A glutamate sits in a loop of the Fusarium antifungal protein, and around it the starting nanobody gathered its second binding loop, CDR2. Every structure and binding effect described here was predicted by computer, not measured.

Target: MHFAAVLTAATALAMGASADANADASPEPHSKPGPYESVISARIWGSRDCGGHGNALNYGELTLRGIDNNECHKFEHKIKSVHQYSHADHCKLVLYHDDRCKHGKHIKDGQCRETLRRFRSYRVECK

Starting nanobody: DVQLVESGGGLVQAGGSLRLSCAASGFFNSNYLGYWGRQAPGKGREWVSFISGSGKHAAYASSVKGRFTISRDNAKNTLYLQMNNLKPEDTALYYCAKQAIIGPDGGEPSWGQGTQVTVSS

Predicted complex (target, then binder):
């Protein structure tokens, strides 16, 4: 599920190119995730209740990586619920009703966050 | 189906420069990561560089860091790789990919056909 090995299947692991890129990451307290490392995994829905009803609009899996840190992304569809599966340490997914990531709230693993309005933007924040 | 078309490859002397382009026939906005990979003859595939959706953050393989620069123009649905100070070991088929942040199965990358770069000693 981590980035570079997935992109270059068997050969990325054998050739070590992704490890070289990750080797440039400094050994810090509370190490930053590598740029290819998955830091948020969630499913997004155009209906409320995260697929709890038979006519759910499943818009797919949202995967954010270390390189996405602090970048505001706009949803392309009208999103009404988000079910987060996992997060990396010191990272949180924030959901916004505006399209500029101005005022939002984070979500927890296992939680279905839903709204009667729509979520318009999202951002992962890693310390 | 989204198609990715690489261009800008060619034959160049060591120390020279090339700029590769990758045109996407579908959406290539900030919800997509951009990638360049390469495959040298008789070797496995390796990644070269990738770039965040906005273009503000990039990462490079250690073998190309300081010589290659990835960039993107989301208005033109185009990804670029500027390659400077080319070496014979940079000889490879270069291909781009995009990977959706949101996709049906975690966003499998879509790869282009590639453009050949040959660096003569």
């Amino acid at each position: 599920m981590h980035f570079a090995a997935v992109l270059t299947a068997a050969t990325a692991l054998a050739m070590g190119a992704s490890a070289d890129a990750n080797a440039d990451a400094s050994p810090e307290p509370h190490s930053k995730p590598g740029p290819y490392e998955s830091v948020i995994s969630a499913r997004i829905w155009g209906s409320r209740d995260c697929g709890g009803h038979g006519n759910a609009l499943n818009y797919g899996e949202l995967t954010l990586r270390g390189i996405d840190n602090n970048e505001c992304h706009k949803f392309e569809h009208k999103i009404k619920s988000v079910h987060q599966y996992s997060h990396a340490d010191h990272c949180k997914l924030v959901l916004y009703h505006d399209d500029r990531c101005k005022h939002g709230k984070h979500i927890k693993d296992g939680q279905c966050r839903e709204t009667l309005r729509r979520f318009r933007s999202y951002r992962v924040e890693c310390k | 189906d989204v198609q990715l078309v690489e261009s800008g490859g060619g034959l160049v002397q060591a120390g020279g420069s090339l700029r590769l382009s990758c045109a996407a026939s579908g959406f290539f906005n900030s919800n997509y990561l951009g990638y360049w990979g390469r495959q040298a003859p008789g070797k496995g595939r390796e990644w070269v560089s990738f770039i965040s959706g906005s273009g503000k953050h990039a990462a490079y393989a250690s073998s190309v860091k300081g010589r290659f620069t990835i960039s993107r123009d989301n208005a033109k649905n185009t990804l670029y790789l500027q390659m400077n100070n080319l070496k014979p070991e940079d000889t490879a088929l270069y291909y781009c990919a995009k990977q959706a942040i949101i996709g049906p199965d975690g966003g499998e990358p879509s790869w282009g056909q590639g453009t050949q770069v040959t660096v003569s000693s």

That glutamate is the target's Glu71. Numbering is sequential along each chain, not by antibody convention. Each step swapped binder residues in the parent, the best design so far, and only improvements were carried forward.

## Step 1: Asn31Arg/Ile101Val

Asn31 in CDR1 hydrogen-bonded to the target's Lys74 backbone, Glu76 and Tyr122. Ile101 in CDR3 paired backbones with target Thr63 and leaned against Leu64 and His73. With both swaps, the predicted association deteriorated sharply. No reliable pose emerged to explain why.

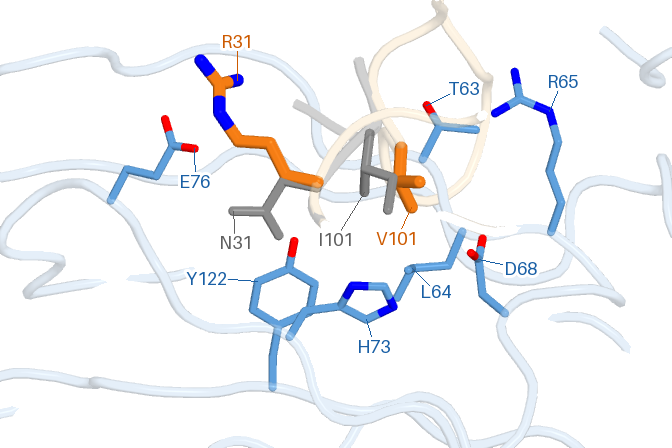
Asn31Arg/Ile101Val overlaid on the parent's pose near Thr63, His73 and Glu76, with old side chains gray, new ones orange and target residues blue. These views use one predicted model apiece and draw its polar contacts as dashes; some don't hold up in repeat predictions, and the text doesn't count them.

## Step 2: Phe50Tyr/Gln99Asp

Phe50 in CDR2 rested on the target's Pro35, Tyr36 and Ile67, while Gln99 in CDR3 grazed Arg65. When these swaps went in, predicted affinity fell steeply. The pose was uncertain, and neither swap could be singled out.

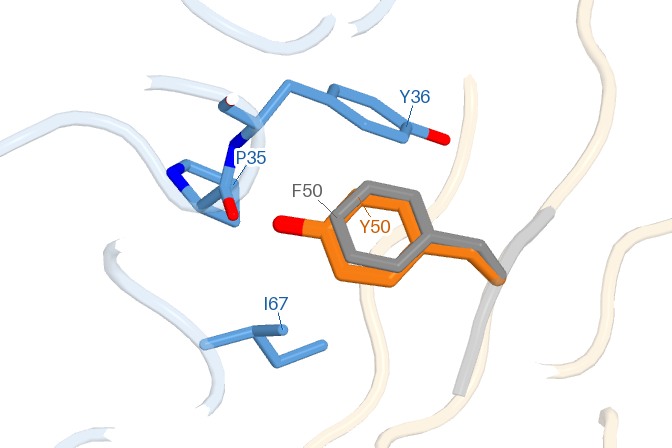
Phe50Tyr overlaid on the parent's pose, beside target Pro35, Tyr36 and Ile67.

## Step 3: Leu33Arg

Leu33 in CDR1 only brushed the target's Arg65, Ile67 and Asp68. After the swap, the binder showed a large gain in computed affinity and became the parent.

Arg33 formed a salt bridge with target Asp68, hydrogen-bonded to the Thr63 backbone and lay against Arg65. Arginine's reach and its broad, hydrogen-donating tip probably outweighed the cost of sitting beside another positive charge.

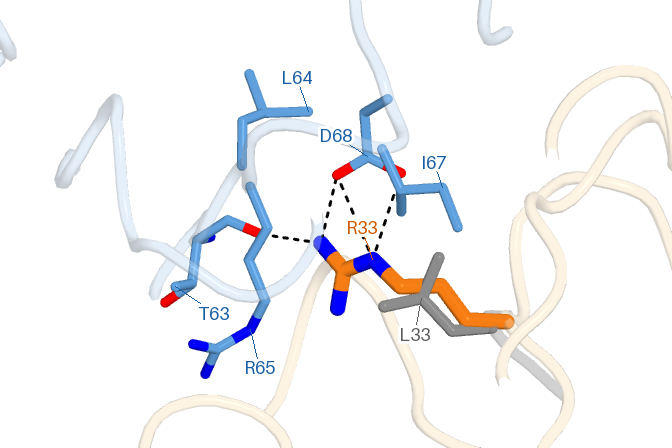
Leu33Arg among target Thr63, Arg65 and Asp68.

## Step 4: Asn31Gln/Arg33Asn

Asn31 bonded to target Lys74 and Glu76, and Arg33 spanned Thr63 and Asp68. Per the model, binding moved downward. Gln31 touched Glu76 without hydrogen bonding, and Asn33 kept only a hydrogen bond to Asp68. The lost salt bridge may have mattered, though both swaps changed contacts.

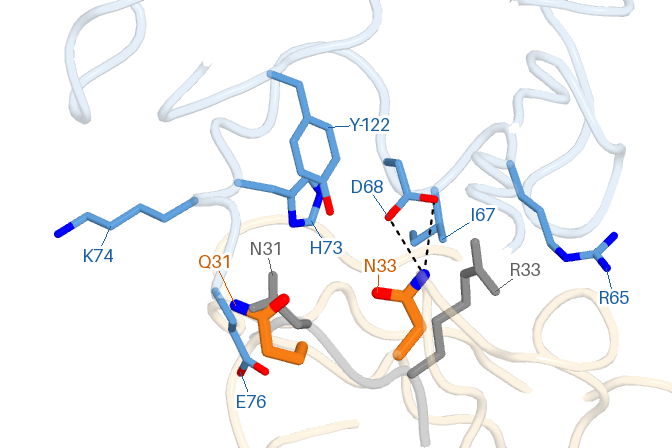
Asn31Gln/Arg33Asn near target Asp68, Lys74 and Glu76.

## Step 5: His57Asn/Asp105Glu

His57 in CDR2 hydrogen-bonded to the target's Glu71 and Ile67 backbone, while Asp105 in CDR3 had no steady partner. The pair helped predicted binding and was carried forward.

Asn57 nestled against target Ile67 and bonded to the backbones of Ile67 and Asn69, while Glu105 found no lasting contact. A compact amide may suit this stretch of backbone, but its effect was not isolated.

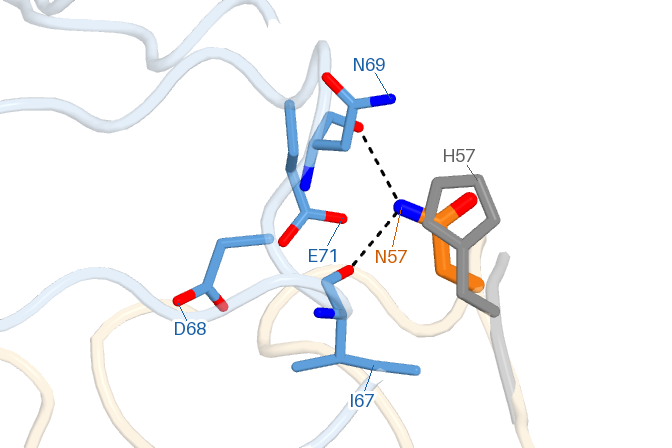
His57Asn beside target Ile67, Asn69 and Glu71.

## Step 6: Lys56Ser/Gly103Gln

Lys56 in CDR2 skimmed target Glu71, and Gly103 in CDR3 paired backbones with Glu61. With these swaps, the modelled association seemed to hold, so the parent stayed. Ser56 hydrogen-bonded to Glu71, and Gln103 preserved the backbone pairing, which apparently did not require glycine.

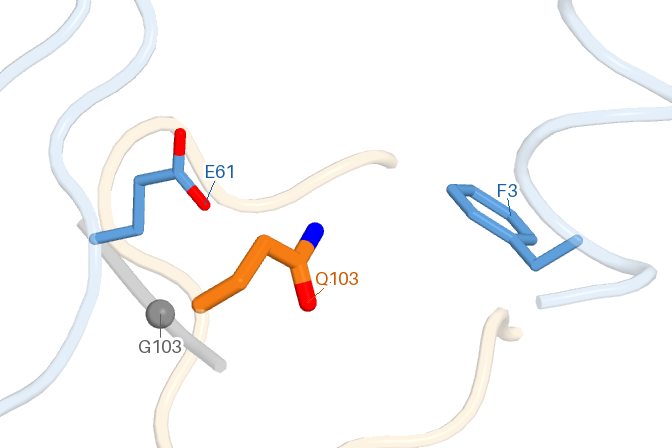
Gly103Gln near target Phe3 and Glu61, with the parent overlaid on the new pose.

## Step 7: Asn31Lys

Asn31 lay against target Glu76 and hydrogen-bonded to it. When lysine took its place, predicted affinity held, and the swap was not kept. The pose shifted and Lys31 scarcely reached Glu76, suggesting that this contact contributed little.

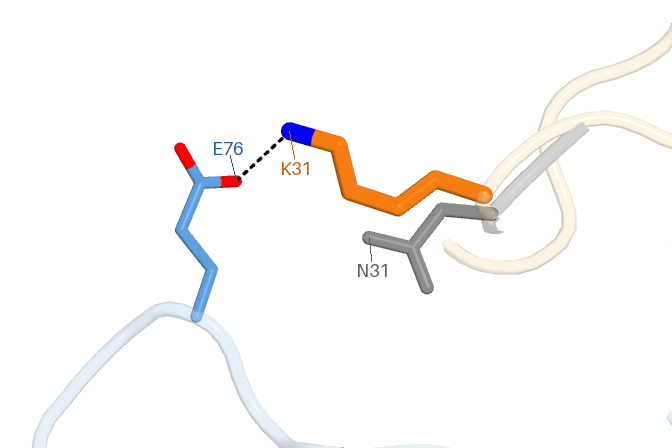
Asn31Lys near target Glu76, with the parent overlaid on the new pose.

## Step 8: Arg33Val

Arg33 engaged the target's Thr63, Arg65 and Asp68. After this swap, the binder showed a large loss in expected affinity. In a shifted pose, Val33 touched only Ile67. A short, nonpolar side chain apparently could not replace arginine's polar network.

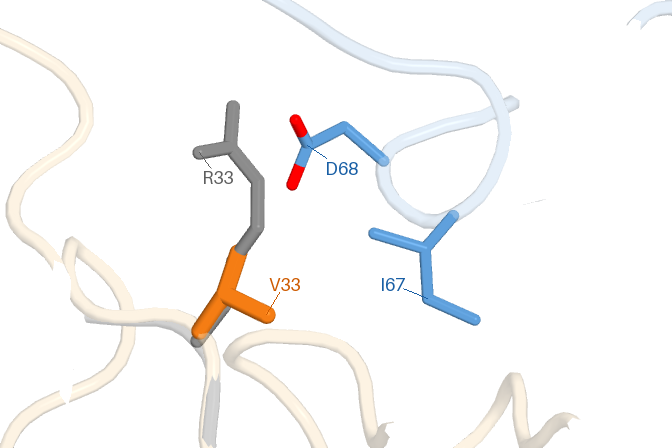
Arg33Val near target Ile67 and Asp68, with the parent overlaid on the new pose.

## Step 9: Ser54His/Ile101Thr

Ser54 in CDR2 hydrogen-bonded to target Glu71, while Ile101 paired with Thr63 and touched His73 and Tyr122. Per the model, binding stayed about level, leaving the parent in place.

The pose moved, His54 bonded to the target's Cys72 backbone, and Thr101 kept the Thr63 pairing while bonding to Tyr122. New hydrogen bonds often merely replace bonds to water, which may be why these brought no clear gain.

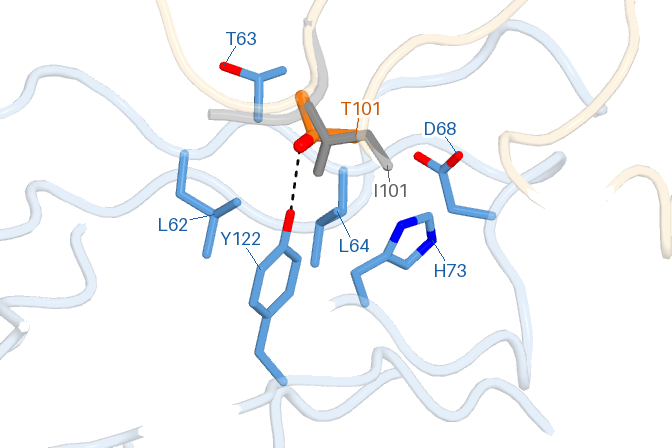
Ile101Thr near target Thr63, Leu64 and Tyr122, with the parent overlaid on the new pose.

## Step 10: Arg33Lys/Asn57His

Arg33 linked target Thr63, Arg65 and Asp68, and Asn57 held the Ile67 and Asn69 backbones. Together, the swaps greatly hindered predicted binding.

Lys33 kept the Asp68 salt bridge but lost the Thr63 bond and the close fit against Arg65. His57 traded its bonds to the target backbone for one to Glu71. Charge alone may not suffice at position 33, although undoing Asn57 could share the blame.

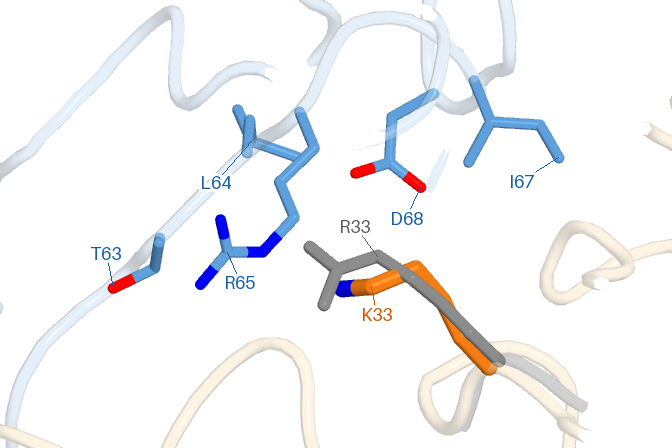
Arg33Lys among target Thr63, Arg65 and Asp68.

## Step 11: Ile51Met/Ser54Asn

In CDR2, Ile51 grazed target Ile67, and Ser54 bonded to Glu71 through backbone and side chain. With these swaps, the predicted association improved, giving a new parent.

Met51 still hardly met Ile67. Asn54 kept its backbone bond to Glu71, settled against it and reached the Cys72 backbone. The pose shifted, bringing binder Gln99 onto target Arg65 and taking binder Asn31 off Glu76. Asn54 looked the likelier contributor, but neither swap was tested alone.

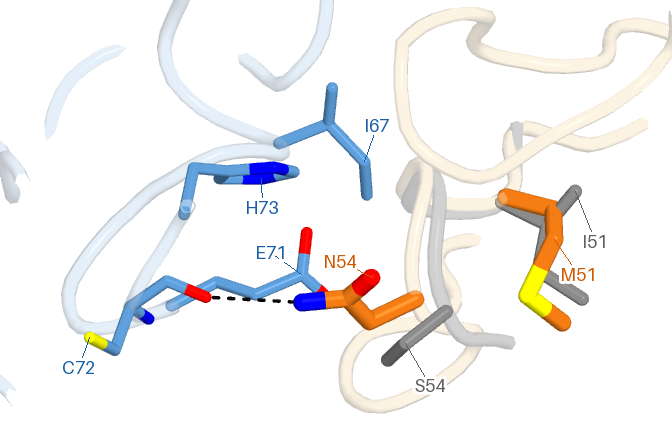
Ile51Met/Ser54Asn near target Ile67, Glu71 and Cys72, with the previous parent overlaid on the new pose.

## Step 12: Arg33Tyr/Pro104Arg

Arg33 now touched target Ile67 as well as Thr63, Arg65 and Asp68, while Pro104 in CDR3 had no stable contact. After the swaps, the binder showed a large loss in computed affinity.

Tyr33 reached the same residues but could not form a salt bridge, and Arg104 only brushed the target around Tyr59. In the shifted pose, binder Ser52 and Gly53 lost their bonds to Glu71. Either swap could have been responsible.

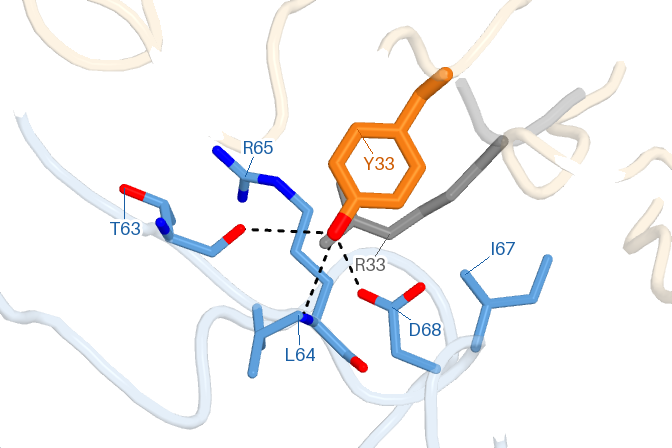
Arg33Tyr among target Thr63, Arg65, Ile67 and Asp68.

## Step 13: Asn57Tyr

Asn57 sat against target Ile67, bonded to its backbone and that of Asn69. When tyrosine went in, predicted affinity fell sharply. There was no trustworthy pose, so it is only a guess that the ring was too bulky.

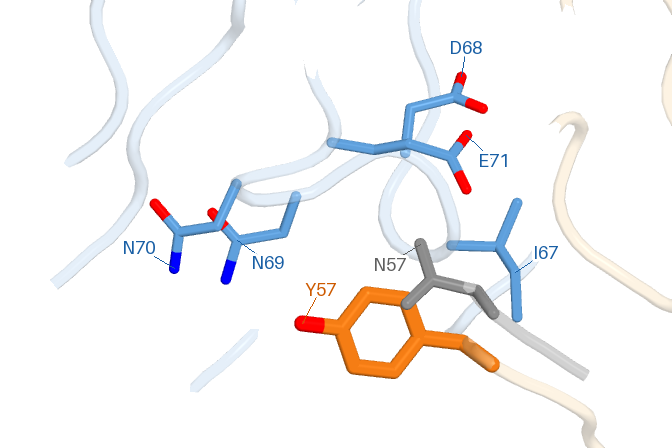
Asn57Tyr near target Ile67, Asn69 and Glu71.

## Step 14: Gln99Trp

Gln99 lay along target Arg65 and hydrogen-bonded to it. Per the model, binding moved downward after the swap. Trp99 pressed on Arg65 and Tyr36 in a shifted pose, but the hydrogen bond was gone. The extra surface probably did not repay that loss.

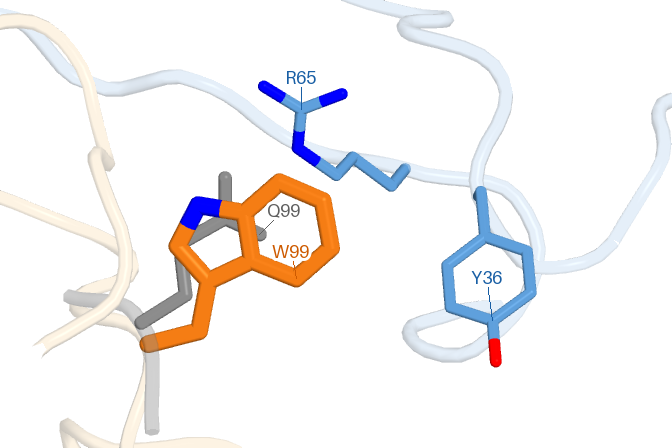
Gln99Trp beside target Tyr36 and Arg65.

## Step 15: Glu105Gly

In this parent, Glu105 formed a salt bridge with target Arg43 while sitting near the like-charged Glu61. The swap hindered predicted binding. Gly105 merely grazed Glu61, so the missing salt bridge was a likely cause, perhaps along with a floppier loop.

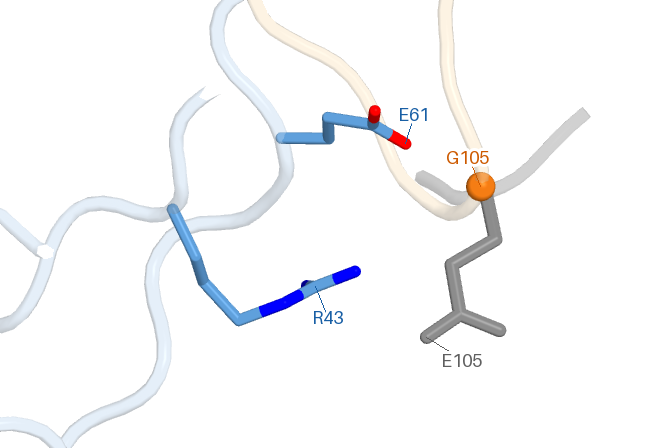
Glu105Gly near target Arg43 and Glu61.

## What this target wants

The best design came from step 11 and carried Leu33Arg/Ile51Met/Ser54Asn/His57Asn/Asp105Glu. Its interface was confidently modelled, and its predicted binding far exceeded that of the start.

Final nanobody: DVQLVESGGGLVQAGGSLRLSCAASGFFNSNYRGYWGRQAPGKGREWVSFMSGNGKNAAYASSVKGRFTISRDNAKNTLYLQMNNLKPEDTALYYCAKQAIIGPEGGEPSWGQGTQVTVSS

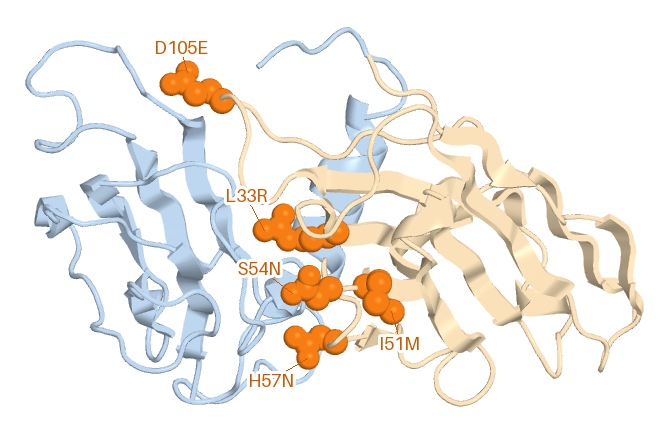
The final complex, with the target pale blue, the binder pale orange and side chains that differ from the start as orange spheres.

Above all, the predictions favored arginine at binder position 33, reaching both the target's Asp68 and its Thr63 backbone. In CDR2 they favored small polar side chains, with Ser52 and Asn54 around target Glu71 and Asn57 on the neighboring backbone. In CDR3 they favored an amide at 99 for target Arg65 and a glutamate at 105 for Arg43.

The models also placed the binder's backbone at 101 and 103 along the target strand holding Glu61 and Thr63. Nonpolar contact came from binder Phe50 on Pro35 and Ile67, and from binder Ile102, never varied, among Ile44, Leu62, Phe75 and Tyr122.

Binder positions 31, 56, 101 and 103 tolerated some swaps without a gain. The predictions argued against replacing Arg33, putting large aromatic rings at 57 or 99, and stripping the side chain from 105.